Redesigning a nanobody against a bacterial capsule biosynthesis phosphatase

An exposed tryptophan is the most distinctive feature of this site. It sits in a loop of a bacterial capsule biosynthesis phosphatase, followed directly by a cysteine, a glycine and a phenylalanine, and it offers a broad aromatic surface in a neighborhood otherwise rich in charge. The binder is a nanobody, a single antibody domain that reaches its target mainly through three loops, CDR1, CDR2 and CDR3. All structures and affinity changes described here are computed, not measured, and whether any of these designs really binds is unknown.

Target sequence: MKNIVIDLDGTLTEDIDVEYSDKPVRVEVVKKLKEYKAMGFNIIISTSRGMRTYNGDIGKINAKVLPDIVAWLNKHNIPYDSIMVGKAWCGFDGFYIDDKAIRPSEFVQKSYTEIQDMLSQEVAYKQIICDKSKNS

Starting nanobody: QVKLQESGGGLVQPGESLTLSCAVSVRLSLFDLVGWYRQAPGKQREMVASINKDGETNYLDSVKGRFTVSRDNTKNTVKLQMNSLKPEDTAIYYCNAFSDGLLAQREYWGQGTQVTVSS

Modelled complex:
Amino acid sequence: MKNIVIDLDGTLTEDIDVEYSDKPVRVEVVKKLKEYKAMGFNIIISTSRGMRTYNGDIGKINAKVLPDIVAWLNKHNIPYDSIMVGKAWCGFDGFYIDDKAIRPSEFVQKSYTEIQDMLSQEVAYKQIICDKSKNS
Amino acid sequence: QVKLQESGGGLVQPGESLTLSCAVSVRLSLFDLVGWYRQAPGKQREMVASINKDGETNYLDSVKGRFTVSRDNTKNTVKLQMNSLKPEDTAIYYCNAFSDGLLAQREYWGQGTQVTVSS
């Protein structure tokens, strides 16, 4: 099973001062996403949208935020197989750490093979640390 | 440029009322959550009252029943009605506006307005 778990705001959307219904896509990201969908990847949207606004209430986010997300995705013909709300919001000064994570610019600029090589560097780092522990 | 300008602060006696107003330079409909924070000398800034785009409110426990937050999207204003003021309400009060993704999950602050309740 080949999945892409992709963020919404700042990843699929451009960050400009317009209403949600008028928010532009990041065209280069969407183009790449369509290529991966054609390669057989399952596309999962994962978003923290609404988490601060509704104090983490997933039921309210489903009722009041998700319809706007679906409308926007469909308006721009963005491929998706599922949508997950309730992603933990890392705040203004926080960040996400994940051994399978890449940045939107890396997704745009790199081929699938280059991405696989980049992600495998975390595995190679673990092996280096393990070998050093054996030799100490 | 998003600008928030508070007004309505001042010196009052215990038990009196004040209305704070925040003028916002852009449409309030761009923000998912707006409200008021306060900071007393030597203390951390704390949320006092918030109101989301659906009109749902949240209040600091110590001000519930005394303070009322409201928003007017047509006038681009956020208001805080403060009744039964106490000396412990003395602080600089800040207007805050937050977008949950519409403006890249940014928040904006006013410059603050002083509220002083004599002891």
């Amino acid at each position: 099973m080949k999945n892409i778990v992709i963020d919404l705001d700042g990843t699929l959307t451009e960050d400009i001062d317009v209403e949600y219904s008028d928010k532009p896509v990041r065209v280069e990201v969407v183009k790449k996403l369509k290529e991966y969908k054609a390669m057989g990847f399952n596309i999962i949207i994962s978003t923290s949208r609404g988490m601060r606004t509704y104090n983490g209430d997933i039921g309210k986010i489903n009722a009041k935020v998700l319809p706007d997300i679906v409308a926007w995705l469909n308006k721009h013909n963005i491929p998706y197989d599922s949508i997950m709300v309730g992603k933990a919001w890392c705040g203004f000064d926080g960040f996400y750490i994940d051994d399978k994570a890449i940045r939107p610019s890396e997704f745009v600029q790199k081929s699938y093979t280059e991405i696989q090589d980049m992600l495998s560097q975390e595995v190679a780092y673990k092996q280096i640390i393990c070998d050093k522990s054996k030799n100490s | 440029q998003v600008k928030l300008q508070e007004s309505g602060g001042g010196l009052v006696q215990p038990g009196e009322s004040l209305t704070l107003s925040c003028a916002v330079s852009v449409r309030l409909s761009l923000f998912d959550l707006v409200g008021w924070y306060r900071q007393a000398p030597g203390k951390q800034r704390e949320m006092v009252a918030s109101i989301n785009k659906d009109g749902e409110t949240n209040y600091l426990d110590s001000v519930k029943g005394r303070f009322t937050v409201s928003r007017d999207n047509t006038k681009n204003t956020v208001k805080l009605q403060m009744n039964s003021l106490k000396p412990e309400d003395t602080a600089i009060y800040y207007c805050n506006a937050f977008s949950d993704g519409l403006l890249a999950q940014r928040e904006y602050w006013g410059q603050g307005t002083q509220v002083t309740v004599s002891s």

Numbering runs sequentially along each chain, so it does not follow the usual antibody schemes. The tryptophan is the target's Trp89. In the starting model, the binder's Phe98 in CDR3 rests against it and against the target's Arg52 and Phe92, while binder Glu107 forms a salt bridge with Arg52. At the other edges, binder Arg27 pairs with the target's Glu19, and binder Asp54 and Glu56 in CDR2 pair with the target's Lys64 and Lys60. This starting design is the first running best.

The first variant carries p.Arg27Lys in CDR1 and p.Asp100Leu in CDR3, and its predicted affinity is essentially unchanged. Arg27 loses its salt bridge to target Glu19, as Lys27 makes no steady contact. Asp100 had hydrogen bonds to target Gly50 and Thr53; Leu100 instead lies against Asp9, Arg49 and Trp89. New nonpolar contact may offset the lost polar bonds, though the pair cannot be separated. The running best stays as it was.

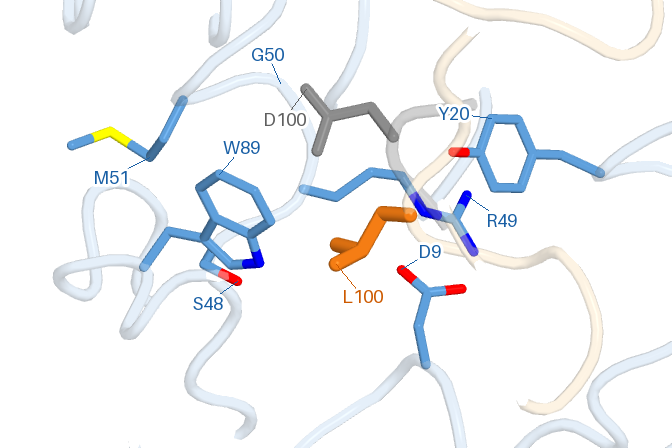
Close-up of p.Asp100Leu, with the old side chain gray, the new one orange, and target residues including Asp9, Arg49 and Trp89 blue. Dashes in these pictures mark polar contacts in a single prediction; a bond that most other predictions lack is treated as absent in the text.

Next comes a single swap in CDR1, p.Leu33His, for which predicted affinity is much lower. Leu33 only grazes the target's Arg52 and Thr53, and with histidine the model no longer places the residue reliably. So slight a contact does not account for so large a drop. A nonpolar residue may simply suit this spot better than a polar ring. The swap is dropped.

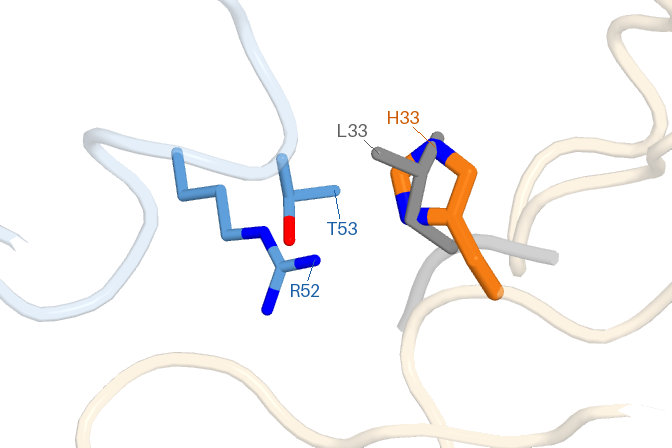
Close-up of p.Leu33His beside the target's Arg52 and Thr53.

Three swaps come together in the following variant: p.Asp54Leu in CDR2, with p.Ala104Ser and p.Gln105Gly in CDR3. Predicted affinity is higher, and all three carry forward. Asp54 gives up a hydrogen bond to target Tyr54 and a salt bridge to Lys64, but Leu54 lies against Tyr54, Lys60 and Lys64. Ser104 gains a hydrogen bond from its backbone to Trp89, while Gly105 keeps only slight contact where Gln105 had bonded to Ser48 and Trp89. Nonpolar contact with the tyrosine ring may repay the lost charge pair, but the gain belongs to the trio.

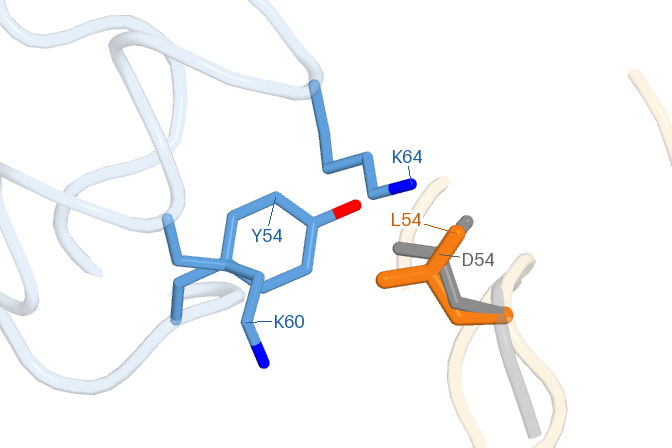
Close-up of p.Asp54Leu facing the target's Tyr54, Lys60 and Lys64.

With p.Leu30Ile in CDR1 and p.Asn58Thr in CDR2, predicted affinity is higher again, and both swaps join the running best. Leu30 touches the target's Asp17, Val18 and Glu19; Ile30 keeps the first two and loses Glu19. Residue 58 makes no steady contact before or after. Elsewhere, binder Tyr108 now rests against Asp17. These small shifts do not clearly explain the improvement, and neither swap can claim it alone.

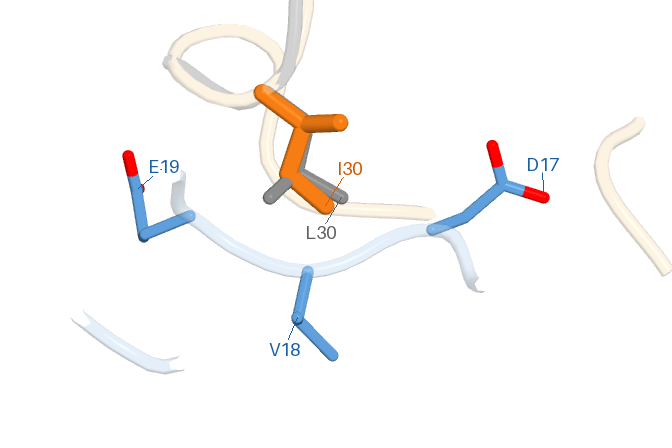
Close-up of p.Leu30Ile near the target's Asp17, Val18 and Glu19.

The next variant combines p.Ser29Thr in CDR1, p.Leu54Ile in CDR2 and p.Gly101Ile in CDR3, and predicted affinity falls sharply. Thr29 keeps the hydrogen bond to target Glu19, and Ile54 still lies against Tyr54 and Lys64. The clearest change is at 101, where glycine's backbone hydrogen bonds to target Tyr20 and Lys23 disappear and isoleucine only skims its surroundings. Its bulk may be hard to fit there, although three swaps share the result. None is kept.

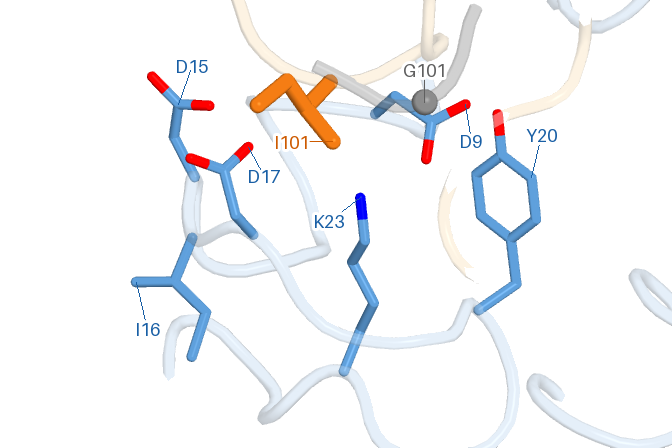
Close-up of p.Gly101Ile among target residues including Asp15, Tyr20 and Lys23.

Now p.Val34Ala in CDR1 is paired with p.Leu102Ala in CDR3, and predicted affinity hardly moves. Val34 has no steady contact with the target in either form. Leu102 rests against the target's Asp15 and Asp17, whereas Ala102 has only a light touch on Asp15. Trimming a nonpolar side chain beside two acids may cost little, since neither acid is a natural partner for it. The running best is unchanged.

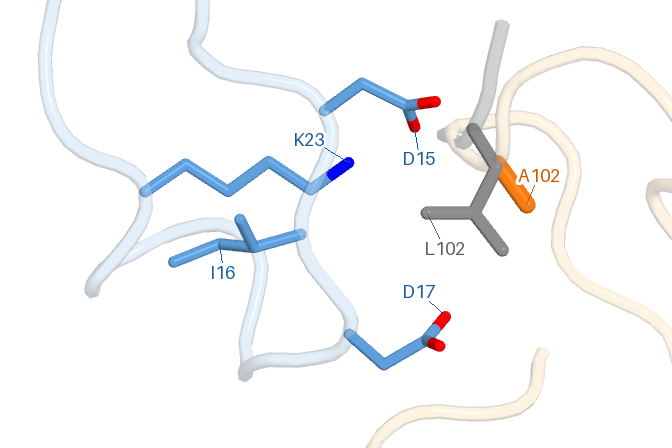
Close-up of p.Leu102Ala near the target's Asp15 and Asp17.

A bulkier set follows: p.Leu54Trp in CDR2, with p.Phe98Gln and p.Gly105Phe in CDR3. Predicted affinity is much lower. The running best has Leu54 against target Tyr54 and Lys64, Phe98 against Arg52, Trp89 and Phe92, and Gly105 only lightly touching Trp89 and Phe92. In the variant, none of the three new residues has a dependable position. Replacing Phe98 removes an aromatic ring from an aromatic patch, a plausible part of the loss, but the swaps cannot be told apart. All are dropped.

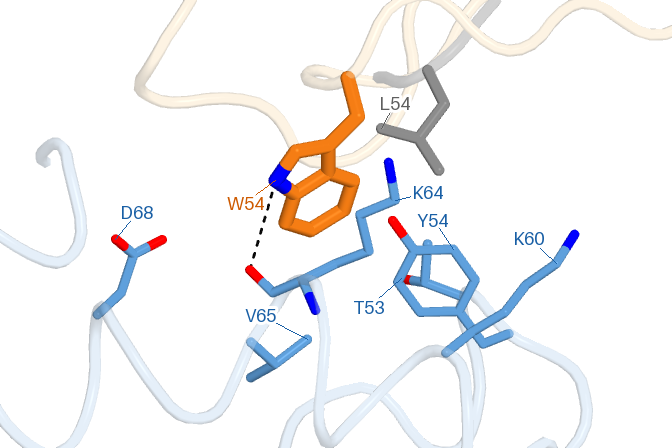
Close-up of p.Leu54Trp near target residues including Tyr54, Lys60 and Lys64.

On its own, p.Leu102Ala in CDR3 leaves predicted affinity about where it was. Contact with target Asp17 goes and contact with Asp15 becomes slight, just as when Val34 changed too. Leu102's nonpolar side chain therefore seems to add little beside these acids, and the earlier result suggests that p.Val34Ala matters little as well. The running best keeps leucine.

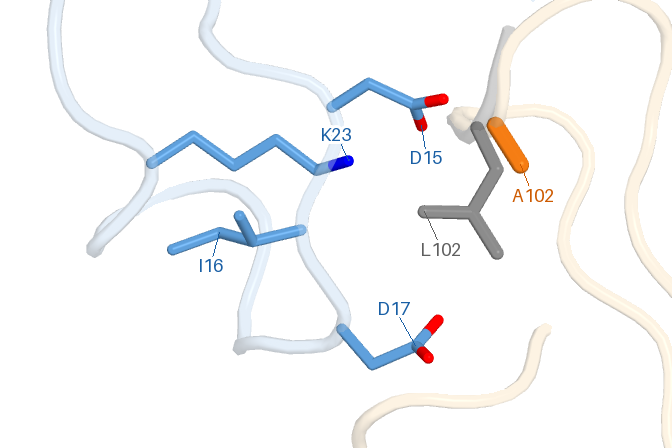
Close-up of p.Leu102Ala, tested alone, near the target's Asp15 and Asp17.

Two smaller side chains arrive with p.Leu54Val in CDR2 and p.Ser104Ala in CDR3, and predicted affinity is lower, though without the collapse seen in some variants. Leu54's contact with target Tyr54 and Lys64 shrinks to a light touch with valine. Residue 104 has only slight contact with Trp89, Gly91 and Phe92 in either form. The shorter valine probably covers less of the tyrosine, but p.Ser104Ala cannot be cleared of blame. Neither is kept.

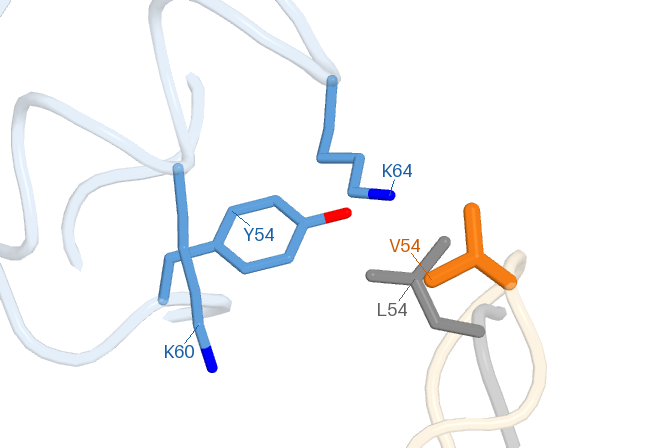
Close-up of p.Leu54Val facing the target's Tyr54, Lys60 and Lys64.

In the next variant, p.Ser29Asn in CDR1 accompanies p.Glu56Arg in CDR2, and predicted affinity is much lower. Asn29 preserves the hydrogen bond to target Glu19 and adds contact with it. Glu56, by contrast, had a salt bridge with target Lys60, and Arg56 puts a second positive charge near that lysine. Repulsion is the likeliest reason for the drop, though the paired design leaves some doubt. Both are set aside.

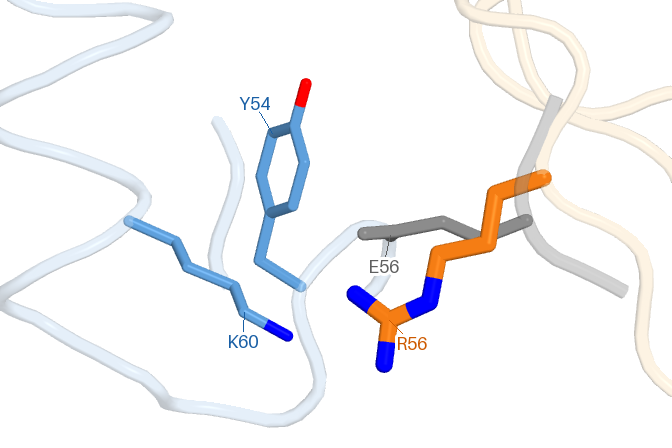
Close-up of p.Glu56Arg beside the target's Tyr54 and Lys60.

All three swaps now fall in CDR3: p.Phe98His, p.Gly101Phe and p.Ser104Met. Predicted affinity drops a great deal. Phe98 had covered target Arg52, Trp89 and Phe92, and Gly101 had backbone hydrogen bonds to Tyr20 and Lys23, while Ser104 made only slight contact. None of the replacements is placed reliably. A large ring at 101 may be too big for a spot held by glycine, but the model cannot say which swap does the damage. The running best stands.

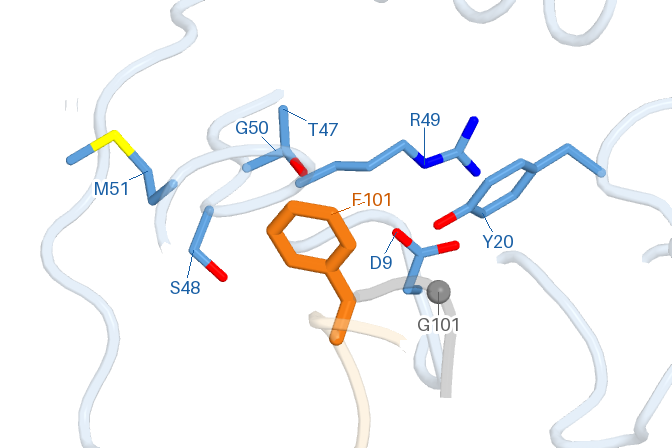
Close-up of p.Gly101Phe, laid onto the earlier design's pose, near target residues including Tyr20, Arg49 and Gly50.

A lone CDR1 swap, p.Asp32Thr, brings higher predicted affinity and becomes part of the running best. Asp32 hydrogen-bonds to target Tyr20 and rests against Tyr20 and Thr53. Thr32 keeps both surfaces but moves the hydrogen bond to Thr53. Binder Asp100 loses its own bond to Thr53, while Leu54 gains contact with Lys60. A neutral side chain that can still hydrogen-bond may suit this acid-rich neighborhood better than another negative charge.

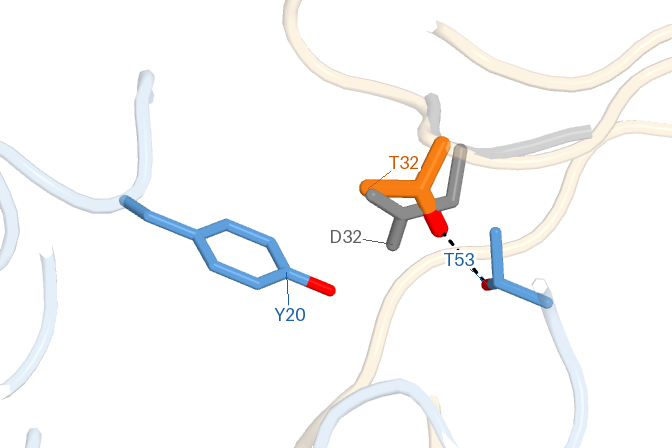
Close-up of p.Asp32Thr between the target's Tyr20 and Thr53.

For p.Leu102Gln in CDR3, also tested alone, predicted affinity is about the same. In the updated running best, Leu102 touches target Gly10 and Asp15 and makes a backbone hydrogen bond to Asp15. Gln102 retains all of this, which is reasonable because the bond comes from the backbone rather than the side chain. Leucine stays.

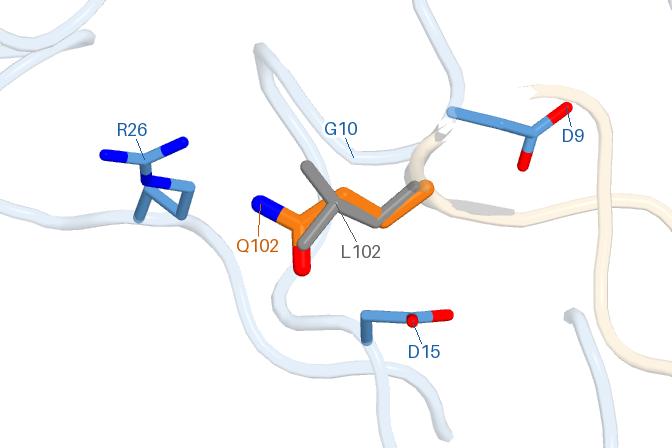
Close-up of p.Leu102Gln near the target's Gly10 and Asp15.

Three loop swaps follow, p.Leu54Gln in CDR2 with p.Gly101Ser and p.Leu102Val in CDR3, and predicted affinity is much lower. Gln54 holds on to target Lys64 but loses Tyr54 and Lys60. Ser101, like Gly101, makes only slight contact, and Val102 loses the backbone bond to Asp15. A polar side chain at 54 may be a poorer match for the tyrosine ring, but the loss is shared among three changes. None carries forward.

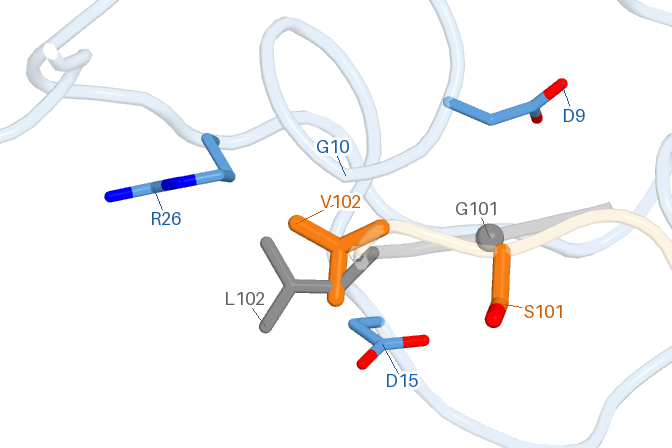
Close-up of p.Leu102Val and p.Gly101Ser near target residues including Gly10 and Asp15.

Here p.Leu54Gln returns, now with p.Ser99Gly and p.Ser104Asn in CDR3, and again predicted affinity is far lower. Gln54 keeps Tyr54 and Lys64 this time but not Lys60. Gly99, having no side chain, barely reaches target Tyr20, which Ser99 had covered. Asn104 keeps Ser104's hydrogen bonds to Trp89 and Gly91 and even adds one to Gly94, so contacts at 104 do not explain the fall. The running best remains.

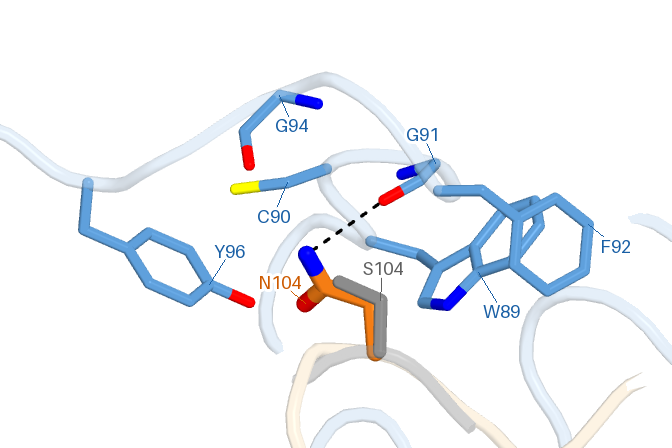
Close-up of p.Ser104Asn near target residues including Trp89, Gly91 and Gly94.

The next variant makes p.Ile30His and p.Thr32Ile in CDR1 and p.Glu107Ile in CDR3, with much lower predicted affinity. Ile30 had rested against target Asp17, Val18 and Glu19, Thr32 had bonded to Thr53, and Glu107 had formed a salt bridge with Arg52. No replacement settles into a dependable position. Isoleucine cannot pair with an arginine's charge, which may contribute, but the separate effects remain unknown. All three are discarded.

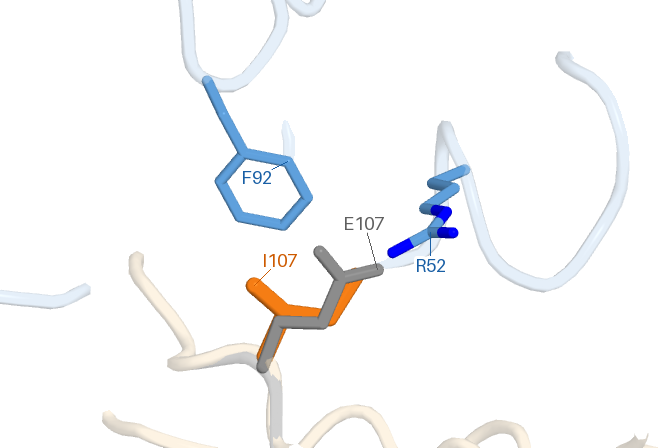
Close-up of p.Glu107Ile, laid onto the earlier design's pose, beside the target's Arg52 and Phe92.

Another CDR3 set, p.Asp100Glu, p.Leu102Met and p.Ser104Pro, also gives much lower predicted affinity. Glu100 keeps most of Asp100's contacts but loses the backbone bond to target Lys23, and Met102 matches Leu102. Pro104 loses the hydrogen bonds to Trp89 and Gly91 and touches Phe92 instead. Proline's lack of a polar side chain may matter here, though the swaps were not tested apart. The running best is left intact.

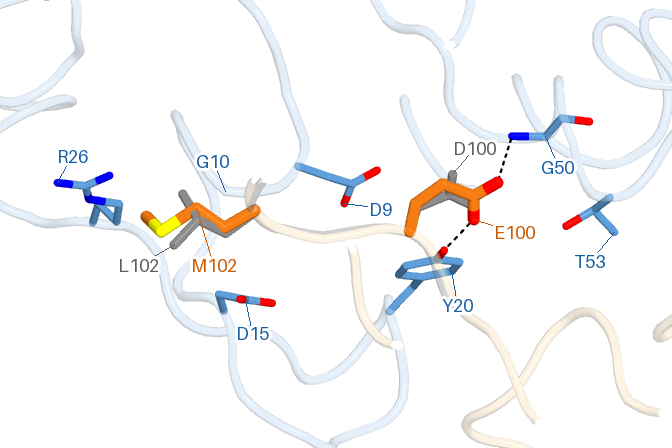
Close-up of p.Asp100Glu and p.Leu102Met near target residues including Asp9, Asp15 and Tyr20.

The overall best is therefore the design completed by p.Asp32Thr. It also carries p.Leu30Ile, p.Asp54Leu, p.Asn58Thr, p.Ala104Ser and p.Gln105Gly, and its predicted affinity is much higher than the starting design's.

Final nanobody: QVKLQESGGGLVQPGESLTLSCAVSVRLSIFTLVGWYRQAPGKQREMVASINKLGETTYLDSVKGRFTVSRDNTKNTVKLQMNSLKPEDTAIYYCNAFSDGLLSGREYWGQGTQVTVSS

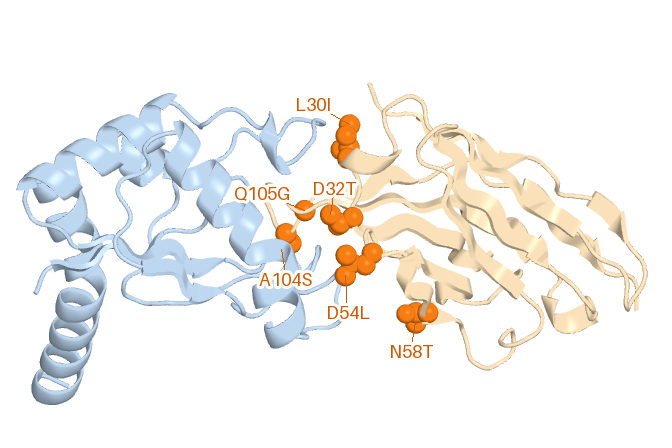
The whole final complex, with the target pale blue, the binder pale orange, and the side chains that differ from the start shown as orange spheres.

What does this target want from a binder? Around target Trp89, Arg52 and Phe92, the predictions favor an aromatic residue at 98 and an acid at 107; variants without them do much worse, though always alongside other swaps. Serine at 104 has the best support, with hydrogen bonds to Trp89 and Gly91, but it was never tested alone.

Facing target Tyr54 and the two lysines, the predictions favor leucine at 54 and an acid at 56. Valine, isoleucine, glutamine and tryptophan at 54 all appear in weaker variants, none in isolation. A positive charge at 56 is best avoided, because it faces Lys60.

In CDR1, threonine at 32 has the clearest support, as a single swap that improves on aspartate. Leucine at 33 is worth keeping, since histidine alone is predicted to be costly. Isoleucine at 30 suits the surface around target Asp17 and Val18, but its benefit is not separated from that of Thr58.

Glycine at 101 looks prudent, as every variant that replaces it fares much worse, again in combination. Position 102 is more forgiving: alanine and glutamine each leave predicted affinity nearly unchanged when tested alone, which makes it a sensible place to vary the sequence for other reasons.